# Designing a nanobody against phosphoglycerate kinase

The target is a protein sequence identified as phosphoglycerate kinase, possibly just one domain of it. The binding site is a mostly helical surface where nonpolar side chains sit next to charged ones. The binder is a nanobody, a single antibody domain of 114 residues. Every structure and outcome here is a computational prediction, and none has been tested in the laboratory.

Target sequence: MGLDMYAYRLKAAEGYSLPNTDVKFDLHEHDQFHYWRKHHDLHGWMRKVYECKGGTGPDFNCNSVRLEEEDLDALQVAILERQLPQTQGFFFGSNEPDDESDSDDLKFIQAARDAIREGYAVYYDSWW

Starting nanobody: QVQLQESGGGLVQAGGSLRLSCAASGSLSSNVVVGWYRQAPGKQREFVAISYNDFHYYAGSVKGRFTISRDNAKNTVYLQMNSLEPEDTAVYYCNVIRRSQTYWGQGTQVTVSA

Predicted starting complex, target first:
């Protein structure tokens, strides 16, 4: 059991618009271009974006959210300024930030920007 | 292609308040990333606050004392600074990020006297 996190890219058919949250089709059949495991602070950030875009899934599990360039700009600042929400609760420890985690997230951001500029919609989704 | 102009800086006594404004030349929608940074003499520019949709992030040193807000109809970003301390003395810059490009204002001086 654990948090698996995915980024997908896809193009809508001509004349078809893609929703901002909770797509009804299987994202796993599309191009997965990034994966994280147990990046709880990022997951918390994605949940806030999901809610801001009208998402209502109570647990933010298997709930997708579309990311636009402005979302990626905000994420980059949050990573560089150490502003991702801390996943606090009754944890018996915390993840330490490190350069490899930041580097991986920045690679995701660049890949997502490239996809958007090539006409793809980008979605985050997760399983836990 | 975004021009920014800060205003509202000045001299204030410790414990006082100031409200900074930043007028943008382009349209600001709620999902455009806007922020405030500051630079004290001899130091590197440091993060103060950022606004993006309903997200408001603050540096630890200002959290609870400073509030970022925006009026998108006026293309203006604000920084309300309360309980000012001498350590808050700096030039304050607003910024906007658009398409991965960061645009900065000219800055406004805030001086907090003991």
């Amino acid at each position: 059991m654990g948090l698996d996190m995915y980024a997908y890219r896809l193009k809508a058919a001509e004349g078809y618009s893609l929703p901002n949250t909770d797509v009804k089709f299987d994202l796993h059949e599309h191009d997965q271009f990034h994966y994280w495991r147990k990046h709880h602070d990022l997951h918390g950030w994605m949940r806030k974006v999901y809610e801001c875009k009208g998402g209502t899934g109570p647990d933010f599990n298997c709930n997708s959210v579309r990311l636009e360039e402005e979302d990626l700009d905000a994420l980059q600042v949050a990573i560089l300024e150490r502003q991702l929400p801390q996943t606090q609760g009754f944890f018996f420890g915390s993840n330490e930030p490190d350069d490899e985690s930041d580097s991986d997230d920045l690679k995701f951001i660049q890949a997502a920007r490239d996809a958007i500029r090539e006409g793809y919609a980008v979605y985050y989704d997760s399983w836990w | 292609q975004v021009q920014l102009q800060e205003s509202g800086g000045g001299l204030v006594q410790a414990g006082g308040s100031l409200r900074l404004s930043c007028a943008a030349s382009g349209s600001l929608s709620s999902n455009v990333v806007v922020g405030w940074y500051r630079q004290a003499p001899g130091k590197q520019r440091e993060f103060v606050a950022i606004s993006y949709n309903d997200f408001h992030y603050y540096a630890g040193s200002v959290k609870g004392r400073f509030t970022i807000s925006r009026d998108n109809a006026k293309n203006t970003v604000y920084l309300q600074m309360n309980s000012l301390e001498p350590e808050d003395t700096a030039v304050y810059y607003c910024n906007v990020i658009r398409r991965s490009q960061t645009y900065w204002g000219q800055g406004t001086q805030v001086t907090v006297s003991a």

Residues are numbered sequentially along each chain, without an antibody numbering scheme. At the start, the binder's CDR1 loop meets target E70, D73 and A74, CDR2 stretches across target W45, C52 and V77, and CDR3 reaches target D73, R113 and R117. Each mutant is made from the best design so far, called the parent sequence, and is compared with it.

## CDR3 and the CDR2 contact patch

Binder I97, in CDR3, rests against target D73. What does I97L do, moving only the branch point of the side chain? The mutant underperforms in silico and is set aside. It cannot be placed on the target with confidence, so there are no new contacts to interpret. The starting interface may be too marginal to absorb even a small change of shape.

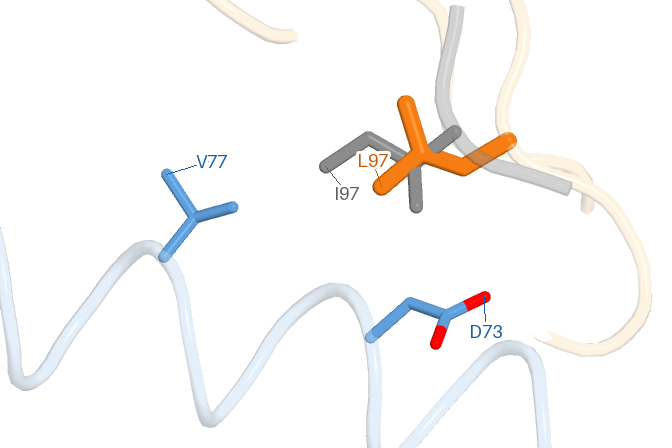
I97L is shown near target D73 and V77, with the old side chain in gray, the new one in orange and target residues in blue. The close-ups each come from a single predicted structure, whose polar contacts are dashed; the text follows the consensus of the predictions, so the two can differ.

In CDR2, binder F55 lies against target W45, K48 and V49, while binder Y57 hydrogen-bonds to target W45 and touches Q83. What if both rings go, through F55I and Y57L? This pair outperforms the parent sequence in silico and is carried forward. I55 keeps the old contacts and adds target C52, and L57 nestles against target W45 and A78. Elsewhere, binder F47 reaches target V77, and binder R99 forms a salt bridge with target E69. Compact aliphatic groups may fit around the tryptophan better than rings do, though neither replacement can take the credit alone.

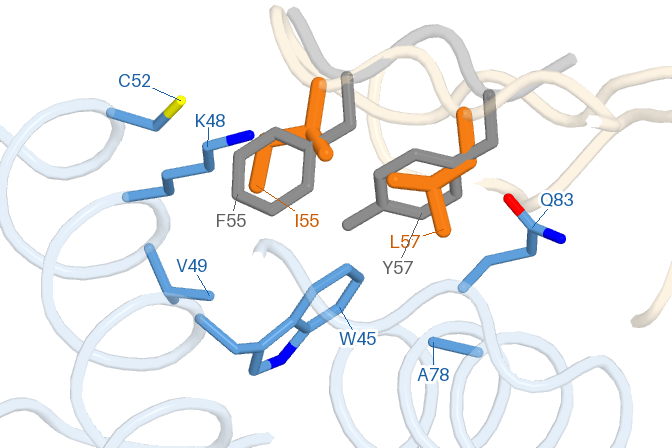
F55I and Y57L are shown with target W45, K48, V49, C52, A78 and Q83.

Binder I55 now touches target W45, K48, V49 and C52, whereas Q101 in CDR3 has no lasting partner. How do I55M and Q101E fare? In silico the mutant is about level with the parent sequence, which stays. Methionine reaches the same target residues, and the glutamate is as uninvolved as the glutamine was. A flexible nonpolar chain of similar size can apparently stand in at position 55.

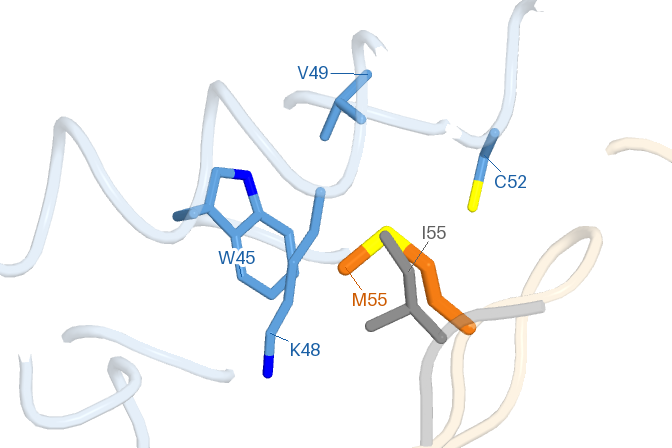
I55M is shown with target W45, K48, V49 and C52.

## CDR3 and the charged rim

Binder I50, in CDR2, contacts target A74 and V77. Binder R99 pairs with target E69 but also lies near the like charge of target R117. What comes of I50V together with R99D? The result underperforms in silico and is dropped. V50 retains only V77, D99 finds no stable partner, and binder F47 loses V77, although binder S100 gains a hydrogen bond to target D73. Either thinner nonpolar packing or an acid placed near the target's own acids could be responsible.

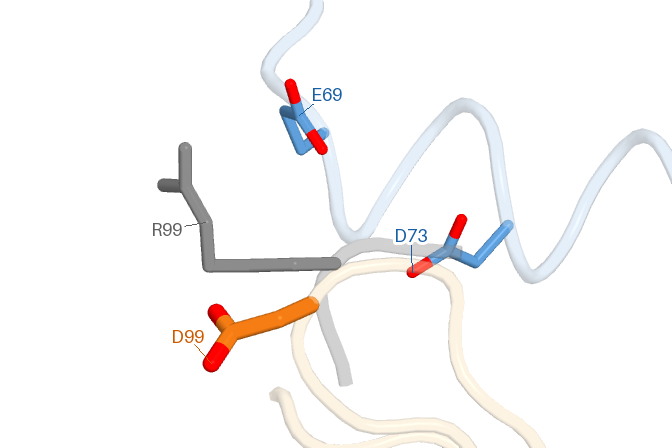
R99D is shown with target E69 and D73.

And what if R99, with its salt bridge to target E69, becomes neutral through R99N alone? Performance in silico is essentially unchanged, so the arginine stays. N99 only grazes target E69, D73 and R117, while binder S100 picks up a hydrogen bond to E69. The salt bridge seems dispensable, perhaps because repulsion from R117 offsets it or because the new hydrogen bond compensates.

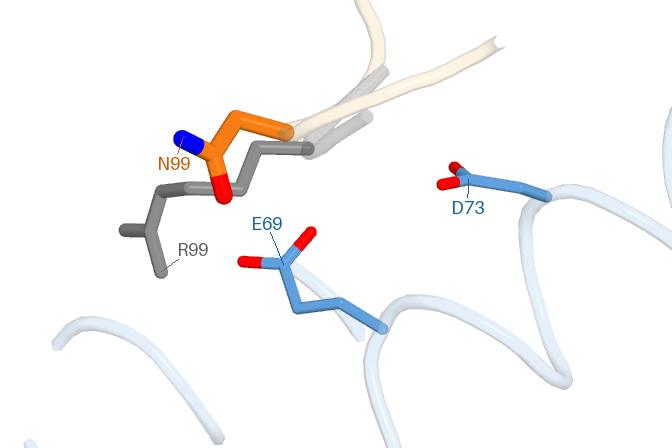
R99N is shown with target E69 and D73.

Binder S100 hydrogen-bonds to target R113 and R117, and through its backbone to target D73. In CDR1, binder V32 just brushes target E70. Do V32I and S100G help or hurt? Together they outperform the parent sequence in silico, and both are kept. I32 remains peripheral, and G100 keeps only the backbone bond to D73. Binder F47 also loses target V77, and binder I55 loses target V49. These contacts do not explain the gain. Glycine might let the loop settle more comfortably, or isoleucine might support CDR1.

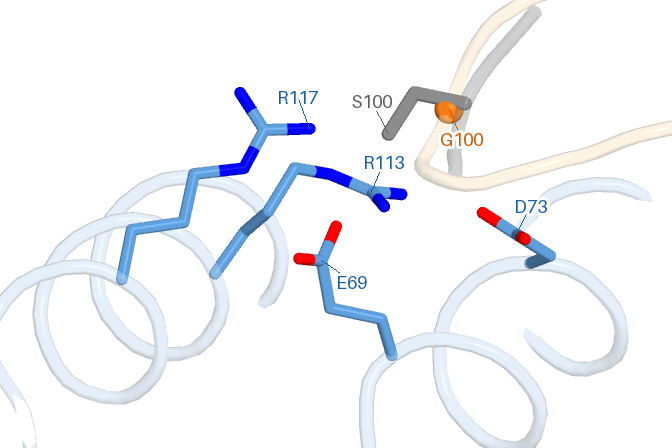
S100G is shown with target E69, D73, R113 and R117.

## The center of the interface

Binder I50 sits against target V77. What happens with I50P? The mutant underperforms in silico by a wide margin and is discarded. Proline still touches V77, but binder Y52 and L57 both lose target W45, and binder R99 loses target E69. Proline restricts the backbone and cannot donate a backbone hydrogen bond, so it probably distorts the strand that positions CDR2.

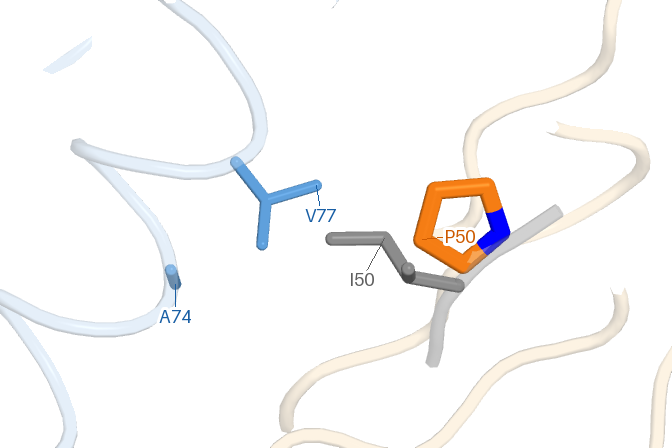
I50P is shown with target A74 and V77.

With I50 still against target V77, and binder I55 against target W45, K48 and C52, what follows from I50E and I55V? Here the mutant greatly underperforms in silico, leaving the parent sequence in place. E50 stays beside V77, V55 makes no lasting contact, and binder Y52 and L57 again lose W45. Burying a charge against valine is likely costly, and the shorter side chain at 55 may not reach its patch. The two effects cannot be separated.

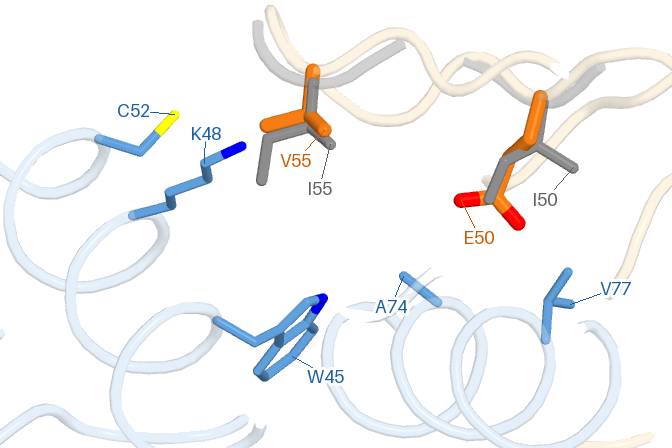
I55V and I50E are shown with target W45, K48, C52, A74 and V77.

Binder V33, in CDR1, contacts target D73 and A74. Binder Y52 lies against target W45, D71 and A74 and hydrogen-bonds to D71. Where do V33I and Y52L lead? They yield a mutant that severely underperforms in silico and is not kept. No reliable binding arrangement emerges. Leucine lacks both the tyrosine's broad ring and its hydroxyl, a plausible cause, but the larger residue at 33 might also crowd the helix.

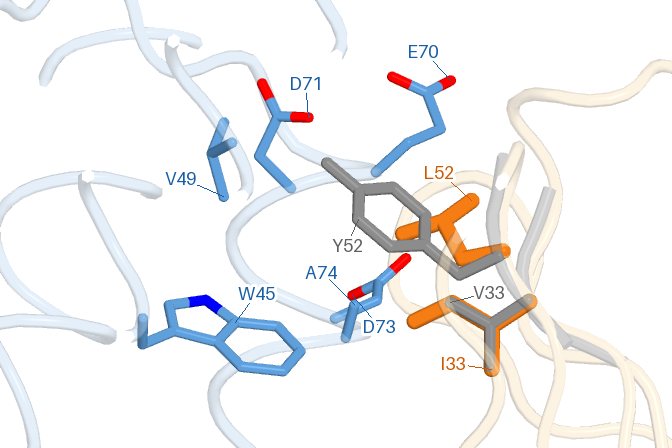
Y52L and V33I, with the mutant laid onto the earlier design's pose, are shown with target W45, V49, E70, D71, D73 and A74.

## CDR1 and the patch around target W45

Binder N31 touches target E70, and binder I55 covers target W45, K48 and C52. What is the effect of N31P with I55R? This mutant underperforms heavily in silico and is dropped. Its position on the target is too uncertain for contacts to be read. Arginine would bring a positive charge to a largely nonpolar patch beside K48, and proline could reshape CDR1. Either might be enough.

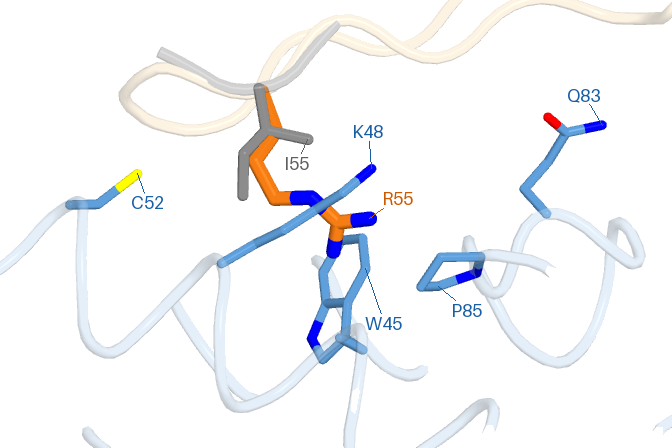
I55R, with the mutant laid onto the earlier design's pose, is shown with target W45, K48, C52, Q83 and P85.

Binder V33 meets target D73 and A74, and binder I97 also leans on D73. What happens when V33T is combined with another try of I97L? The mutant roughly matches the parent sequence in silico and does not replace it. T33 only skims target E70, D73 and A74, while L97 holds the contact with D73. Leucine is therefore acceptable at 97 in this setting. The improved interface may be more forgiving than the starting one, or the threonine may compensate.

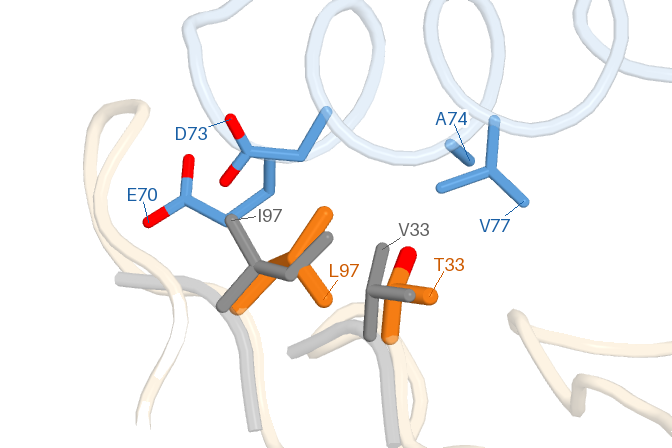
V33T and I97L are shown with target E70, D73, A74 and V77.

What about I55W, which puts the largest side chain where binder I55 meets target W45, K48 and C52? It underperforms in silico, and isoleucine remains. W55 keeps W45 and K48 but gives up C52. Binder Y52 loses target W45 and binder L57 loses target A78, though binder F47 regains target V77. The bulky ring probably displaces its neighbors, consistent with the earlier gain when phenylalanine at this position was among the residues replaced.

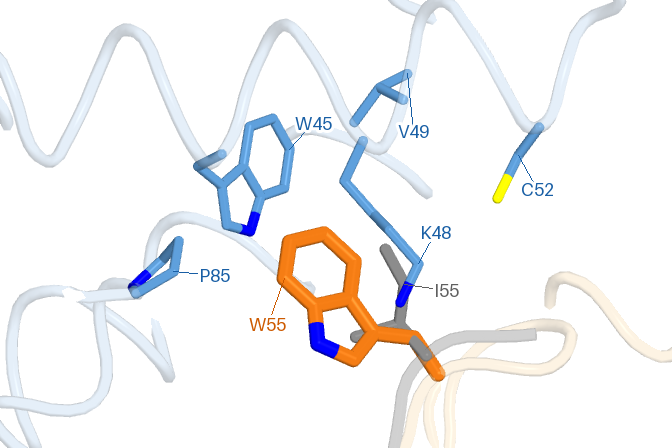
I55W is shown with target W45, K48, V49, C52 and P85.

## The flanks of CDR2

Binder N53 makes only glancing contact with target C52. How does a large ring fare here, with N53Y? The mutant outperforms in silico and becomes the parent sequence. Y53 lies against target C52 and K53. An aromatic face suits both cysteine and the hydrocarbon stem of lysine, so it probably covers surface that asparagine left unused.

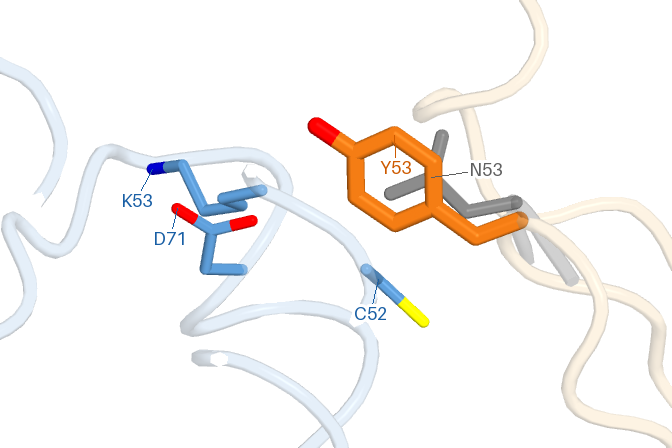
N53Y is shown with target C52, K53 and D71.

Binder L57 contacts target W45, A78 and Q83, and binder G100 bonds through its backbone to target D73. What do L57Y and G100Q bring? The pair underperforms badly in silico, and neither is kept. Y57 hydrogen-bonds to W45 and touches A78 and Q83, while Q100 trades the D73 bond for contact and a hydrogen bond with target R113. Binder I55 loses W45, and binder R99 loses both target E69 and its own backbone bond to D73. The new hydrogen bonds seem to come at the expense of the surrounding fit, though the blame cannot be divided.

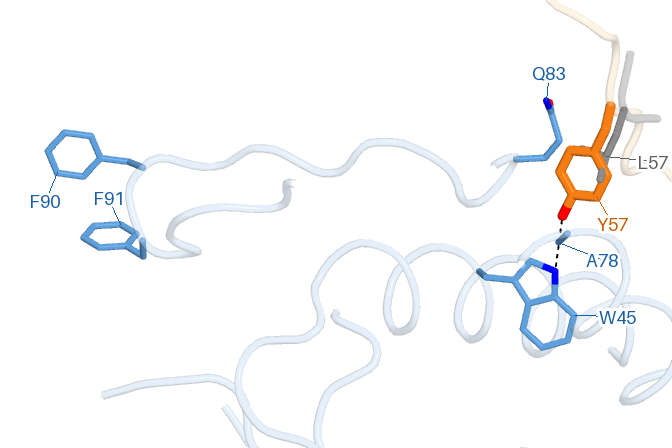
L57Y is shown with target W45, A78, Q83, F90 and F91.

Binder Y53 rests on target C52 and K53, while binder R98 scarcely reaches target D73. What results from Y53G and R98L? In silico this mutant underperforms, so the parent sequence stands. G53 has no stable contact, and L98 is as peripheral as the arginine was. Backbone hydrogen bonds from binder Y58 to target Q83 and from binder R99 to target D73 also disappear. Losing the ring is the likelier cause, given its benefit when added alone, but R98L may contribute.

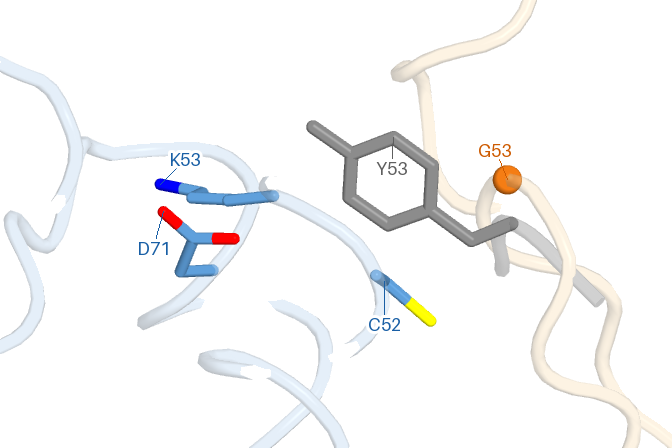
Y53G is shown with target C52, K53 and D71.

## What this target asks of a binder

The best design carries V32I, N53Y, F55I, Y57L and S100G. It far outperforms the starting nanobody in silico, and its interface is predicted with confidence.

Final nanobody: QVQLQESGGGLVQAGGSLRLSCAASGSLSSNIVVGWYRQAPGKQREFVAISYYDIHLYAGSVKGRFTISRDNAKNTVYLQMNSLEPEDTAVYYCNVIRRGQTYWGQGTQVTVSA

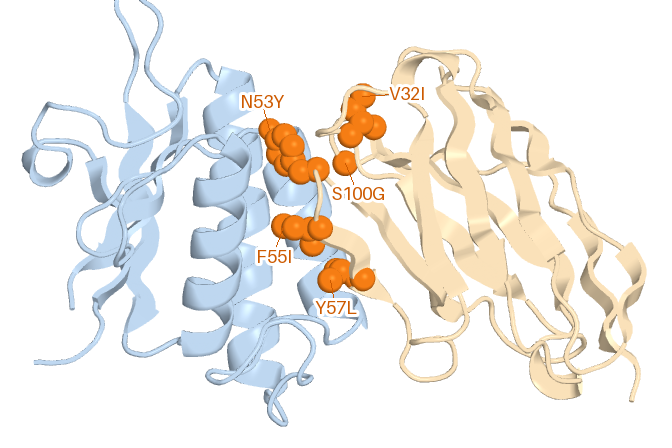
The whole final complex is shown with the target in pale blue, the binder in pale orange and the side chains that differ from the start as orange spheres.

The predictions favor an interface carried by CDR2. Binder positions 55 and 57 suit medium-sized nonpolar side chains around target W45: isoleucine or methionine at 55, and leucine at 57. They also favor isoleucine at 50 against target V77, tyrosine at 52 bonding to target D71, and tyrosine at 53 over target C52 and K53. Framework F47 borders this patch at target E81 and Q83.

On the charged rim, the favored design has glycine at binder position 100 and backbone hydrogen bonds from 99 and 100 to target D73. The side-chain salt bridge from 99 appears optional.

The clearest things to avoid are proline at 50 and tryptophan at 55. Evidence from paired replacements also cautions against an acid at 50 or 99, valine or arginine at 55, proline at 31, glutamine at 100, and removing the ring at 52 or 53. Overall, the predictions favor close nonpolar fit in CDR2 over extra side-chain hydrogen bonds.